User: The target is an HPt domain-containing protein from Actinomycetes.

Target sequence: MTEQPVHDAVAALWERFRPLVSSRIETLERFAEGDPRLGAGEAARAAHNLAGALGSYGRHDGSRTARRIEQALRADTPLPEAWLRNEVARLRAEVQ

Starting nanobody, numbered sequentially: QVQLQESGGGLVQAGGSLRLSCAASGNVDNILLMGWYRQAPGKEREFVASIIDDGGIYYADSVKGRFTISRDNAKNTVYLQMNSLKPEDTAVYYCAVILLIPGDDFGDNSYWGQGTQVTVSS

Modelled complex:
Amino acid sequence: MTEQPVHDAVAALWERFRPLVSSRIETLERFAEGDPRLGAGEAARAAHNLAGALGSYGRHDGSRTARRIEQALRADTPLPEAWLRNEVARLRAEVQ
Amino acid sequence: QVQLQESGGGLVQAGGSLRLSCAASGNVDNILLMGWYRQAPGKEREFVASIIDDGGIYYADSVKGRFTISRDNAKNTVYLQMNSLKPEDTAVYYCAVILLIPGDDFGDNSYWGQGTQVTVSS
Repeated sequence: MTEQPVHDAVAALWERFRPLVSSRIETLERFAEGDPRLGAGEAARAAHNLAGALGSYGRHDGSRTARRIEQALRADTPLPEAWLRNEVARLRAEVQ
Repeated sequence: QVQLQESGGGLVQAGGSLRLSCAASGNVDNILLMGWYRQAPGKEREFVASIIDDGGIYYADSVKGRFTISRDNAKNTVYLQMNSLKPEDTAVYYCAVILLIPGDDFGDNSYWGQGTQVTVSS
């Protein structure tokens, strides 16, 4: 028995999950760029799901960044647009 | 759970300067953003300037080069130095904070001050 099968299983689950992660980050990117078809609620929900998923797969930096985005989007306070774009770009980089 | 005390507003001639202050007290351990917003009569409230917990500073295009935001972390106080004031800067200026709250079940995570009037005469 070797440790390799456990690492391979985790890597395989991450690769299967990666397309969903990328799609949810795309939702955040579109919202940050002003897509009029997306509301703050939909974007916050994408960030929420990302925070949970990334945490479950040990991607703690990405999970933390997604949580920051979620809480900012749910705040009753307009956000600096450039900050939101930068934070979403950070999230994308952290999940690569 | 956070109280914001604004000060420094007033009447000033165009080209003049004012400095706004906003002191935050209460549960201030996890502030994501402290910032300034303004609302002119008949207009929507708009973003002016902010400081993020990572040190990032952001300005609205209309105030870049004229306004400077700064923070005294020891006092949990944010300042807005407003130079080269124009009549278009006339508004009620609000301080606001956004908190980071632990857990998934969080309530309101933003707080606003009462506002301070800035009036710039021509």

Expert: All structures and outcomes here are computed, so the verdicts reflect predicted interfaces and not measured affinities.

User: What do I52H in CDR2 and I101F in CDR3 do?

Expert: Predicted affinity rises, and both edits enter the baseline. H52 keeps isoleucine's contact with target W83 and adds a hydrogen bond, which may help. Position 101 keeps its backbone bond to target Q71 but loses the one to R67.

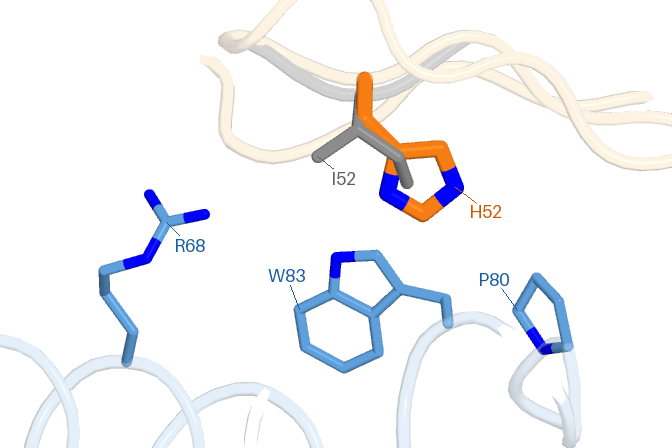
I52H beside target R68, P80 and W83, with the old side chain gray, the new one orange and target residues blue. Dashes in these pictures mark polar contacts in a single prediction; a bond that most other predictions lack is treated as absent in the text.

User: How about D54E in CDR2 with S110H in CDR3?

Expert: The modelled interface deteriorates sharply, leaving no reliable placement. In the baseline, D54 pairs with target R90 near the like-charged E87, and S110 hydrogen-bonds to target D76 and T77. Larger side chains may not fit these polar sites.

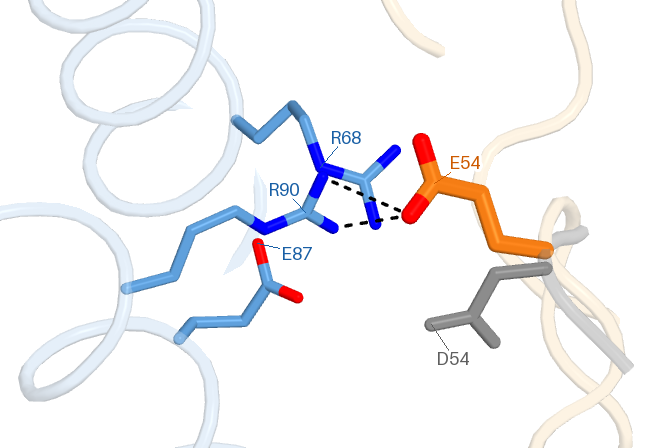
D54E with target R68, E87 and R90.

User: And F106H with S110Y, both in CDR3?

Expert: Predicted affinity is much lower. H106 gives up phenylalanine's packing against target Q71 and R74, while Y110 rests against target A75 and D76 without serine's hydrogen bonds. Either loss could matter.

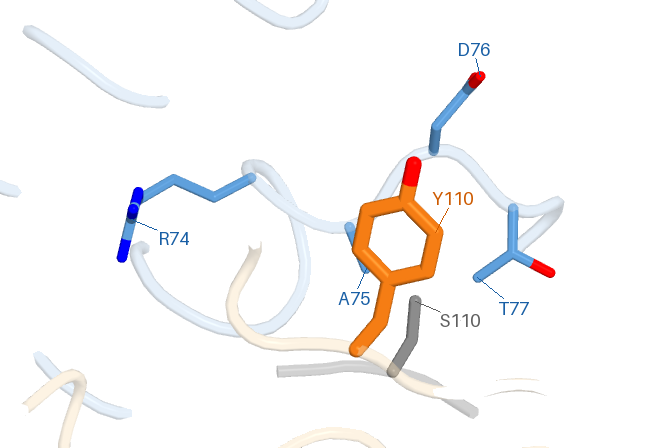
S110Y with target R74, A75, D76 and T77.

User: What if CDR3 takes F101E and N109E?

Expert: Predicted affinity falls steeply, and the binding mode becomes uncertain. Both original residues hydrogen-bond with target Q71, and N109 also touches target A75. Placing charges at this close-fitting site may be costly.

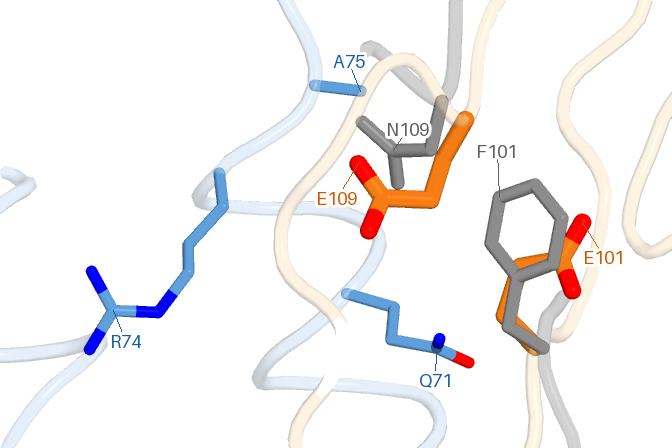
N109E and F101E with target Q71, R74 and A75.

User: What about S50V and H52F in CDR2, plus D104K in CDR3?

Expert: The modelled interface improves, making this the baseline. V50 packs against target P80, which serine only grazed. F52 trades the hydrogen bond to target W83 for nonpolar contact with both P80 and W83. K104 loses aspartate's contact with target H48 but removes a like-charge pairing with E70. Better packing and less repulsion are both plausible causes.

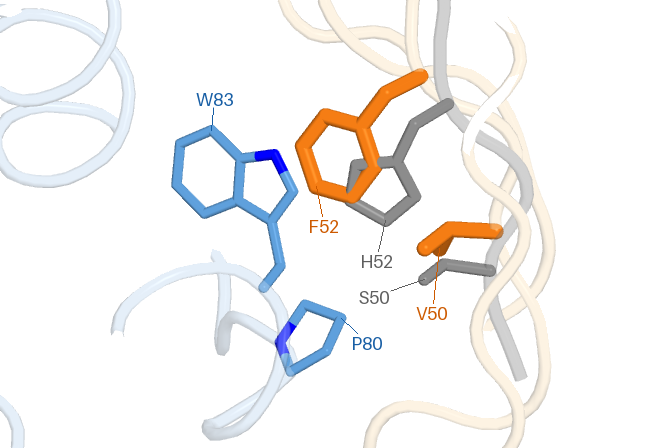
H52F and S50V with target P80 and W83.

User: How does Y58G in CDR2 fare with I98L and F101T in CDR3?

Expert: Predicted affinity is far lower, with no dependable pose. Glycine removes a ring that covers target P80, A82 and W83 and hydrogen-bonds to N86. That looks costly, though I98's fit against target A75 and T77, or the edit at 101, could also be involved.

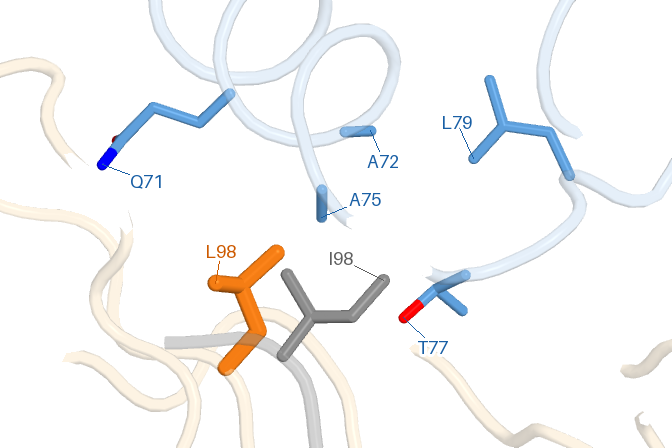
I98L with target Q71, A72, A75, T77 and L79.

User: And F101T, K104D and F106G in CDR3?

Expert: Predicted affinity is about the same, so the baseline stays. The backbone bond at 101 moves from target Q71 to R67, position 104 remains peripheral, and G106 loses the packing against target Q71 and R74. Neither phenylalanine appears indispensable.

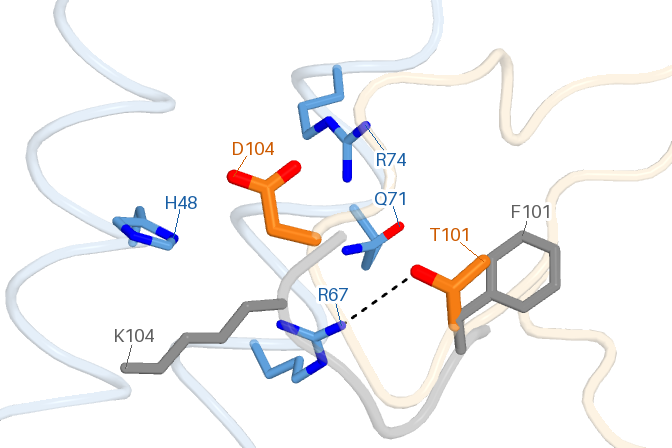
F101T and K104D with target H48, R67, Q71 and R74.

User: What comes of L33W in CDR1 with G103Y in CDR3?

Expert: The modelled interface deteriorates. W33 reaches target A72, T77 and L79, where leucine only brushed L79, while position 103 stays marginal. Binder F106 loses contact with target R74, so the added bulk may disturb nearby packing.

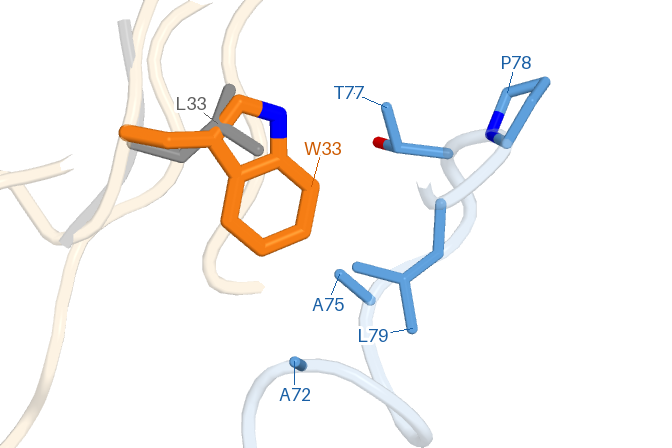
L33W with target A72, A75, T77, P78 and L79.

User: Take L32Q in CDR1 with D54G and Y58T in CDR2.

Expert: Predicted affinity drops heavily, and no placement is trustworthy. The edits remove leucine's contact with target R68 and A72, aspartate's salt bridges to target R68 and R90, and the tyrosine ring beside target W83. Their effects cannot be separated.

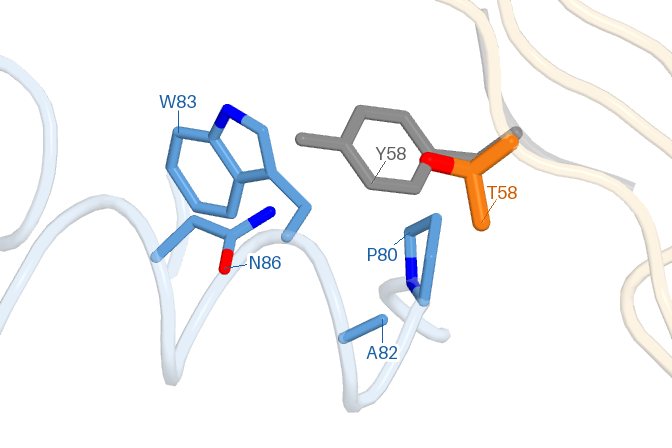
Y58T, laid onto the earlier design's pose, with target P80, A82, W83 and N86.

User: What about F52S in CDR2 with D108V and S110N in CDR3?

Expert: Predicted affinity is higher, and all three edits join the baseline. N110 keeps serine's current contact with target A75 and adds a hydrogen bond to T77. S52 gives up the ring's packing, but binder L32 and L33 now meet target W83, perhaps compensating. Position 108 makes no lasting contact before or after.

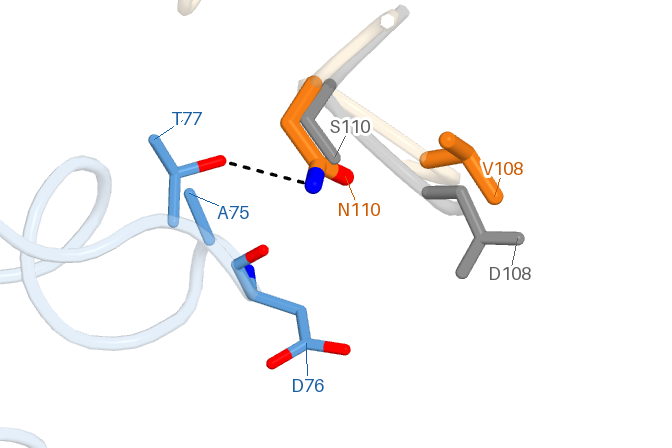
S110N and D108V with target A75, D76 and T77.

User: How do F106L and N109T in CDR3 compare?

Expert: Predicted affinity falls. L106 loses touch with target Q71 and R74, and T109 lacks asparagine's hydrogen bond to the target Q71 backbone. Since glycine was tolerated at 106 in another combination, the lost bond is the likelier cause.

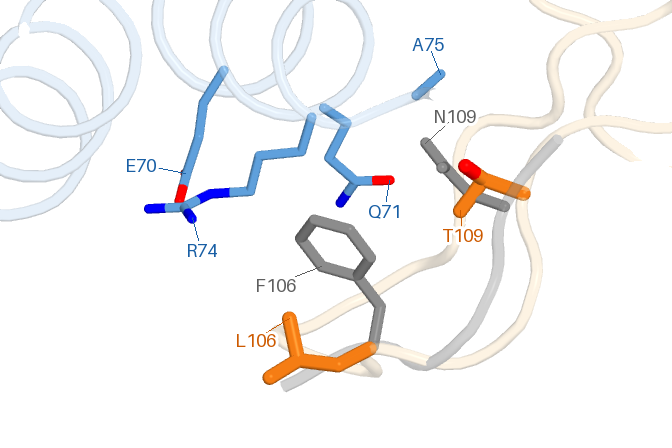
N109T and F106L with target E70, Q71, R74 and A75.

User: And L33A in CDR1 with Y58F in CDR2?

Expert: The modelled interface deteriorates badly. A33 loses contact with target W83, and F58 keeps its ring contacts but lacks the hydroxyl to bond with target N86. The binder shifts, pulling its framework Y37 off target P78 and its V50 off target P80.

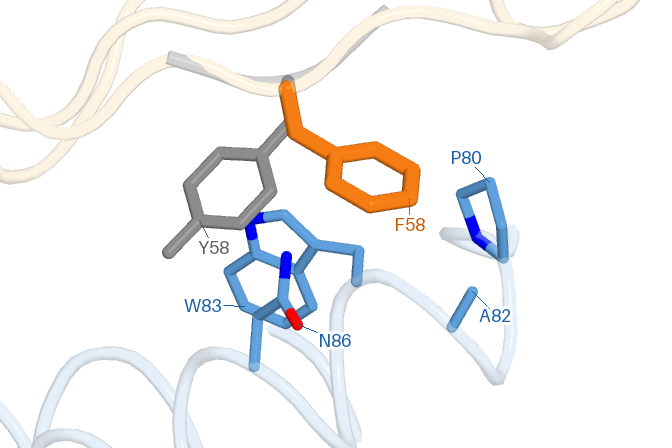
Y58F with target P80, A82, W83 and N86, the old binder laid onto the new pose.

User: What happens with S52F, F101I and N110S?

Expert: Predicted affinity is much lower, with no credible pose. Serine may forfeit N110's bond to target T77, but each of these residues worked in an earlier baseline, so the contacts do not explain so large a drop.

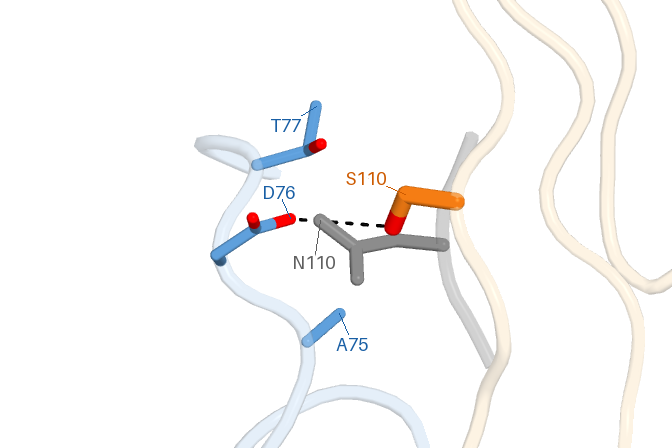
N110S with target A75, D76 and T77.

User: How about L33M in CDR1 with F106S and N109Q in CDR3?

Expert: Predicted affinity falls a long way, and the pose is unresolved. The replaced residues touch target W83, Q71, R74 and A75. Glutamine may be too long to reproduce N109's backbone bond, though this trial does not isolate it.

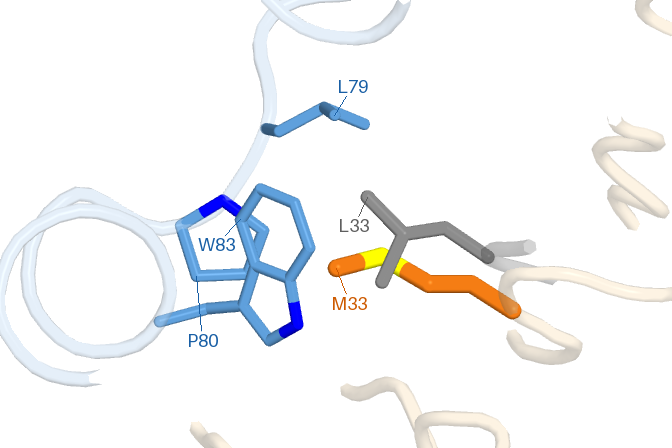
L33M with target L79, P80 and W83.

User: And D54G with Y58H in CDR2?

Expert: The modelled interface deteriorates severely, with no convincing placement. Glycine cannot form D54's salt bridge to target R90, and the shorter histidine may fail to span target P80 to N86 as tyrosine does.

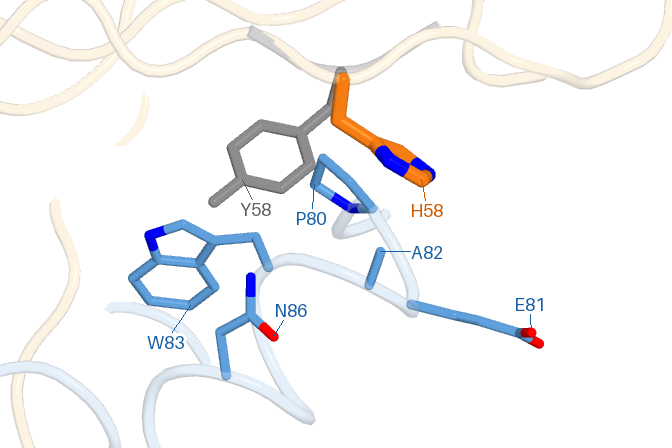
Y58H, laid onto the earlier design's pose, with target P80, E81, A82, W83 and N86.

User: What do L33M, S52F and N110G do together?

Expert: Predicted affinity is essentially unchanged, and the baseline holds. M33 leaves target W83 and G110 loses the bond to target T77, while F52 regains packing against P80 and W83. These changes may cancel out.

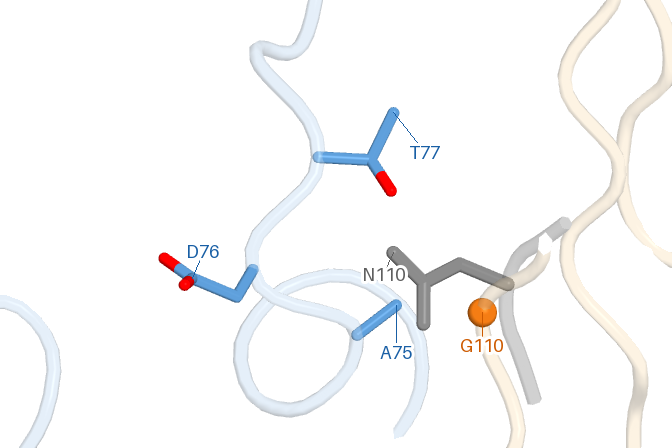
N110G with target A75, D76 and T77.

User: What about Y58W in CDR2 with F101A in CDR3?

Expert: Predicted affinity is far lower. W58 still covers target P80, A82 and W83 but no longer hydrogen-bonds to N86. A101 keeps the backbone bond to target Q71. The missing N86 bond may contribute, but trial 7 tolerated its loss, so contacts explain this only partly.

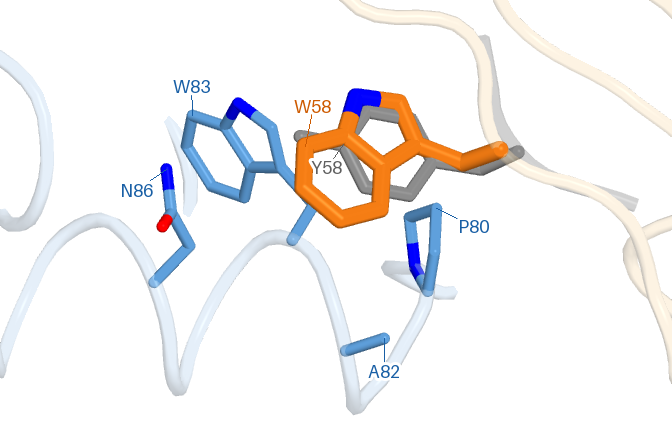
Y58W with target P80, A82, W83 and N86.

User: And D53W in CDR2 with L100I in CDR3?

Expert: The modelled interface holds about level, so neither edit is kept. W53 exchanges a salt bridge to target R68 for packing against R68 and R90 and a hydrogen bond to E87, apparently an even trade. I100 keeps leucine's contacts with target R68 and Q71 and adds R67.

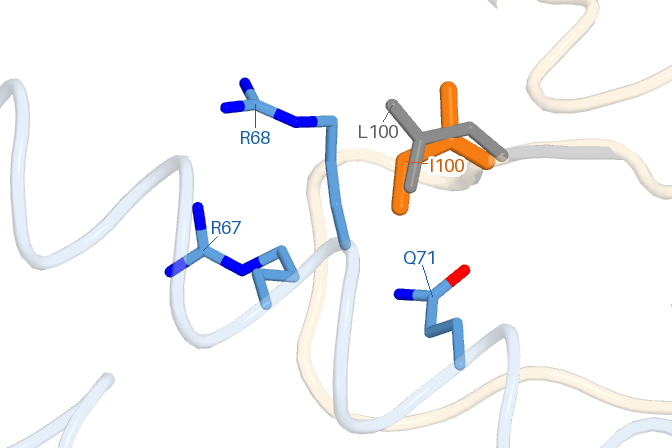
L100I with target R67, R68 and Q71.

User: Which design is best overall, and what does this target want?

Expert: The trial 10 design is best, carrying S50V, I52S, I101F, D104K, D108V and S110N. Its interface is confidently modelled, and its predicted affinity is far above the start.

Its sequence: QVQLQESGGGLVQAGGSLRLSCAASGNVDNILLMGWYRQAPGKEREFVAVISDDGGIYYADSVKGRFTISRDNAKNTVYLQMNSLKPEDTAVYYCAVILLFPGKDFGVNNYWGQGTQVTVSS

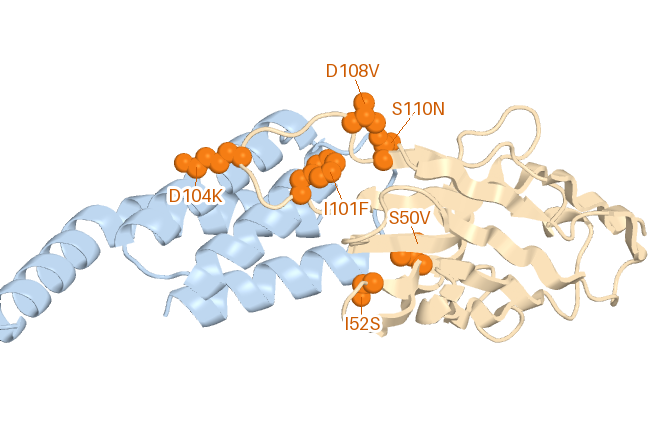
The final complex, with the target pale blue, the binder pale orange and side chains that differ from the start as orange spheres.

The predictions favor nonpolar cover for target P80 and W83, supplied by binder L32, L33, F47, V50 and Y58. Tyrosine suits 58, offering a ring and a hydrogen bond to target N86. They also favor short polar side chains: D54 facing target R90, N109 at the Q71 backbone and N110 beside T77. Binder Y37, I98 and W112 pack along the target's A75 to P78 loop, while binder L100 lies against target R68 and Q71.

Binder positions 52, 53 and 106 accept varied side chains in some combinations, and 101 contacts the target mainly through its backbone. The predictions argue against replacing Y58, D54 or N109, or putting a ring at 110. Every such variant fares worse, though always alongside other edits, so each position's importance remains an inference.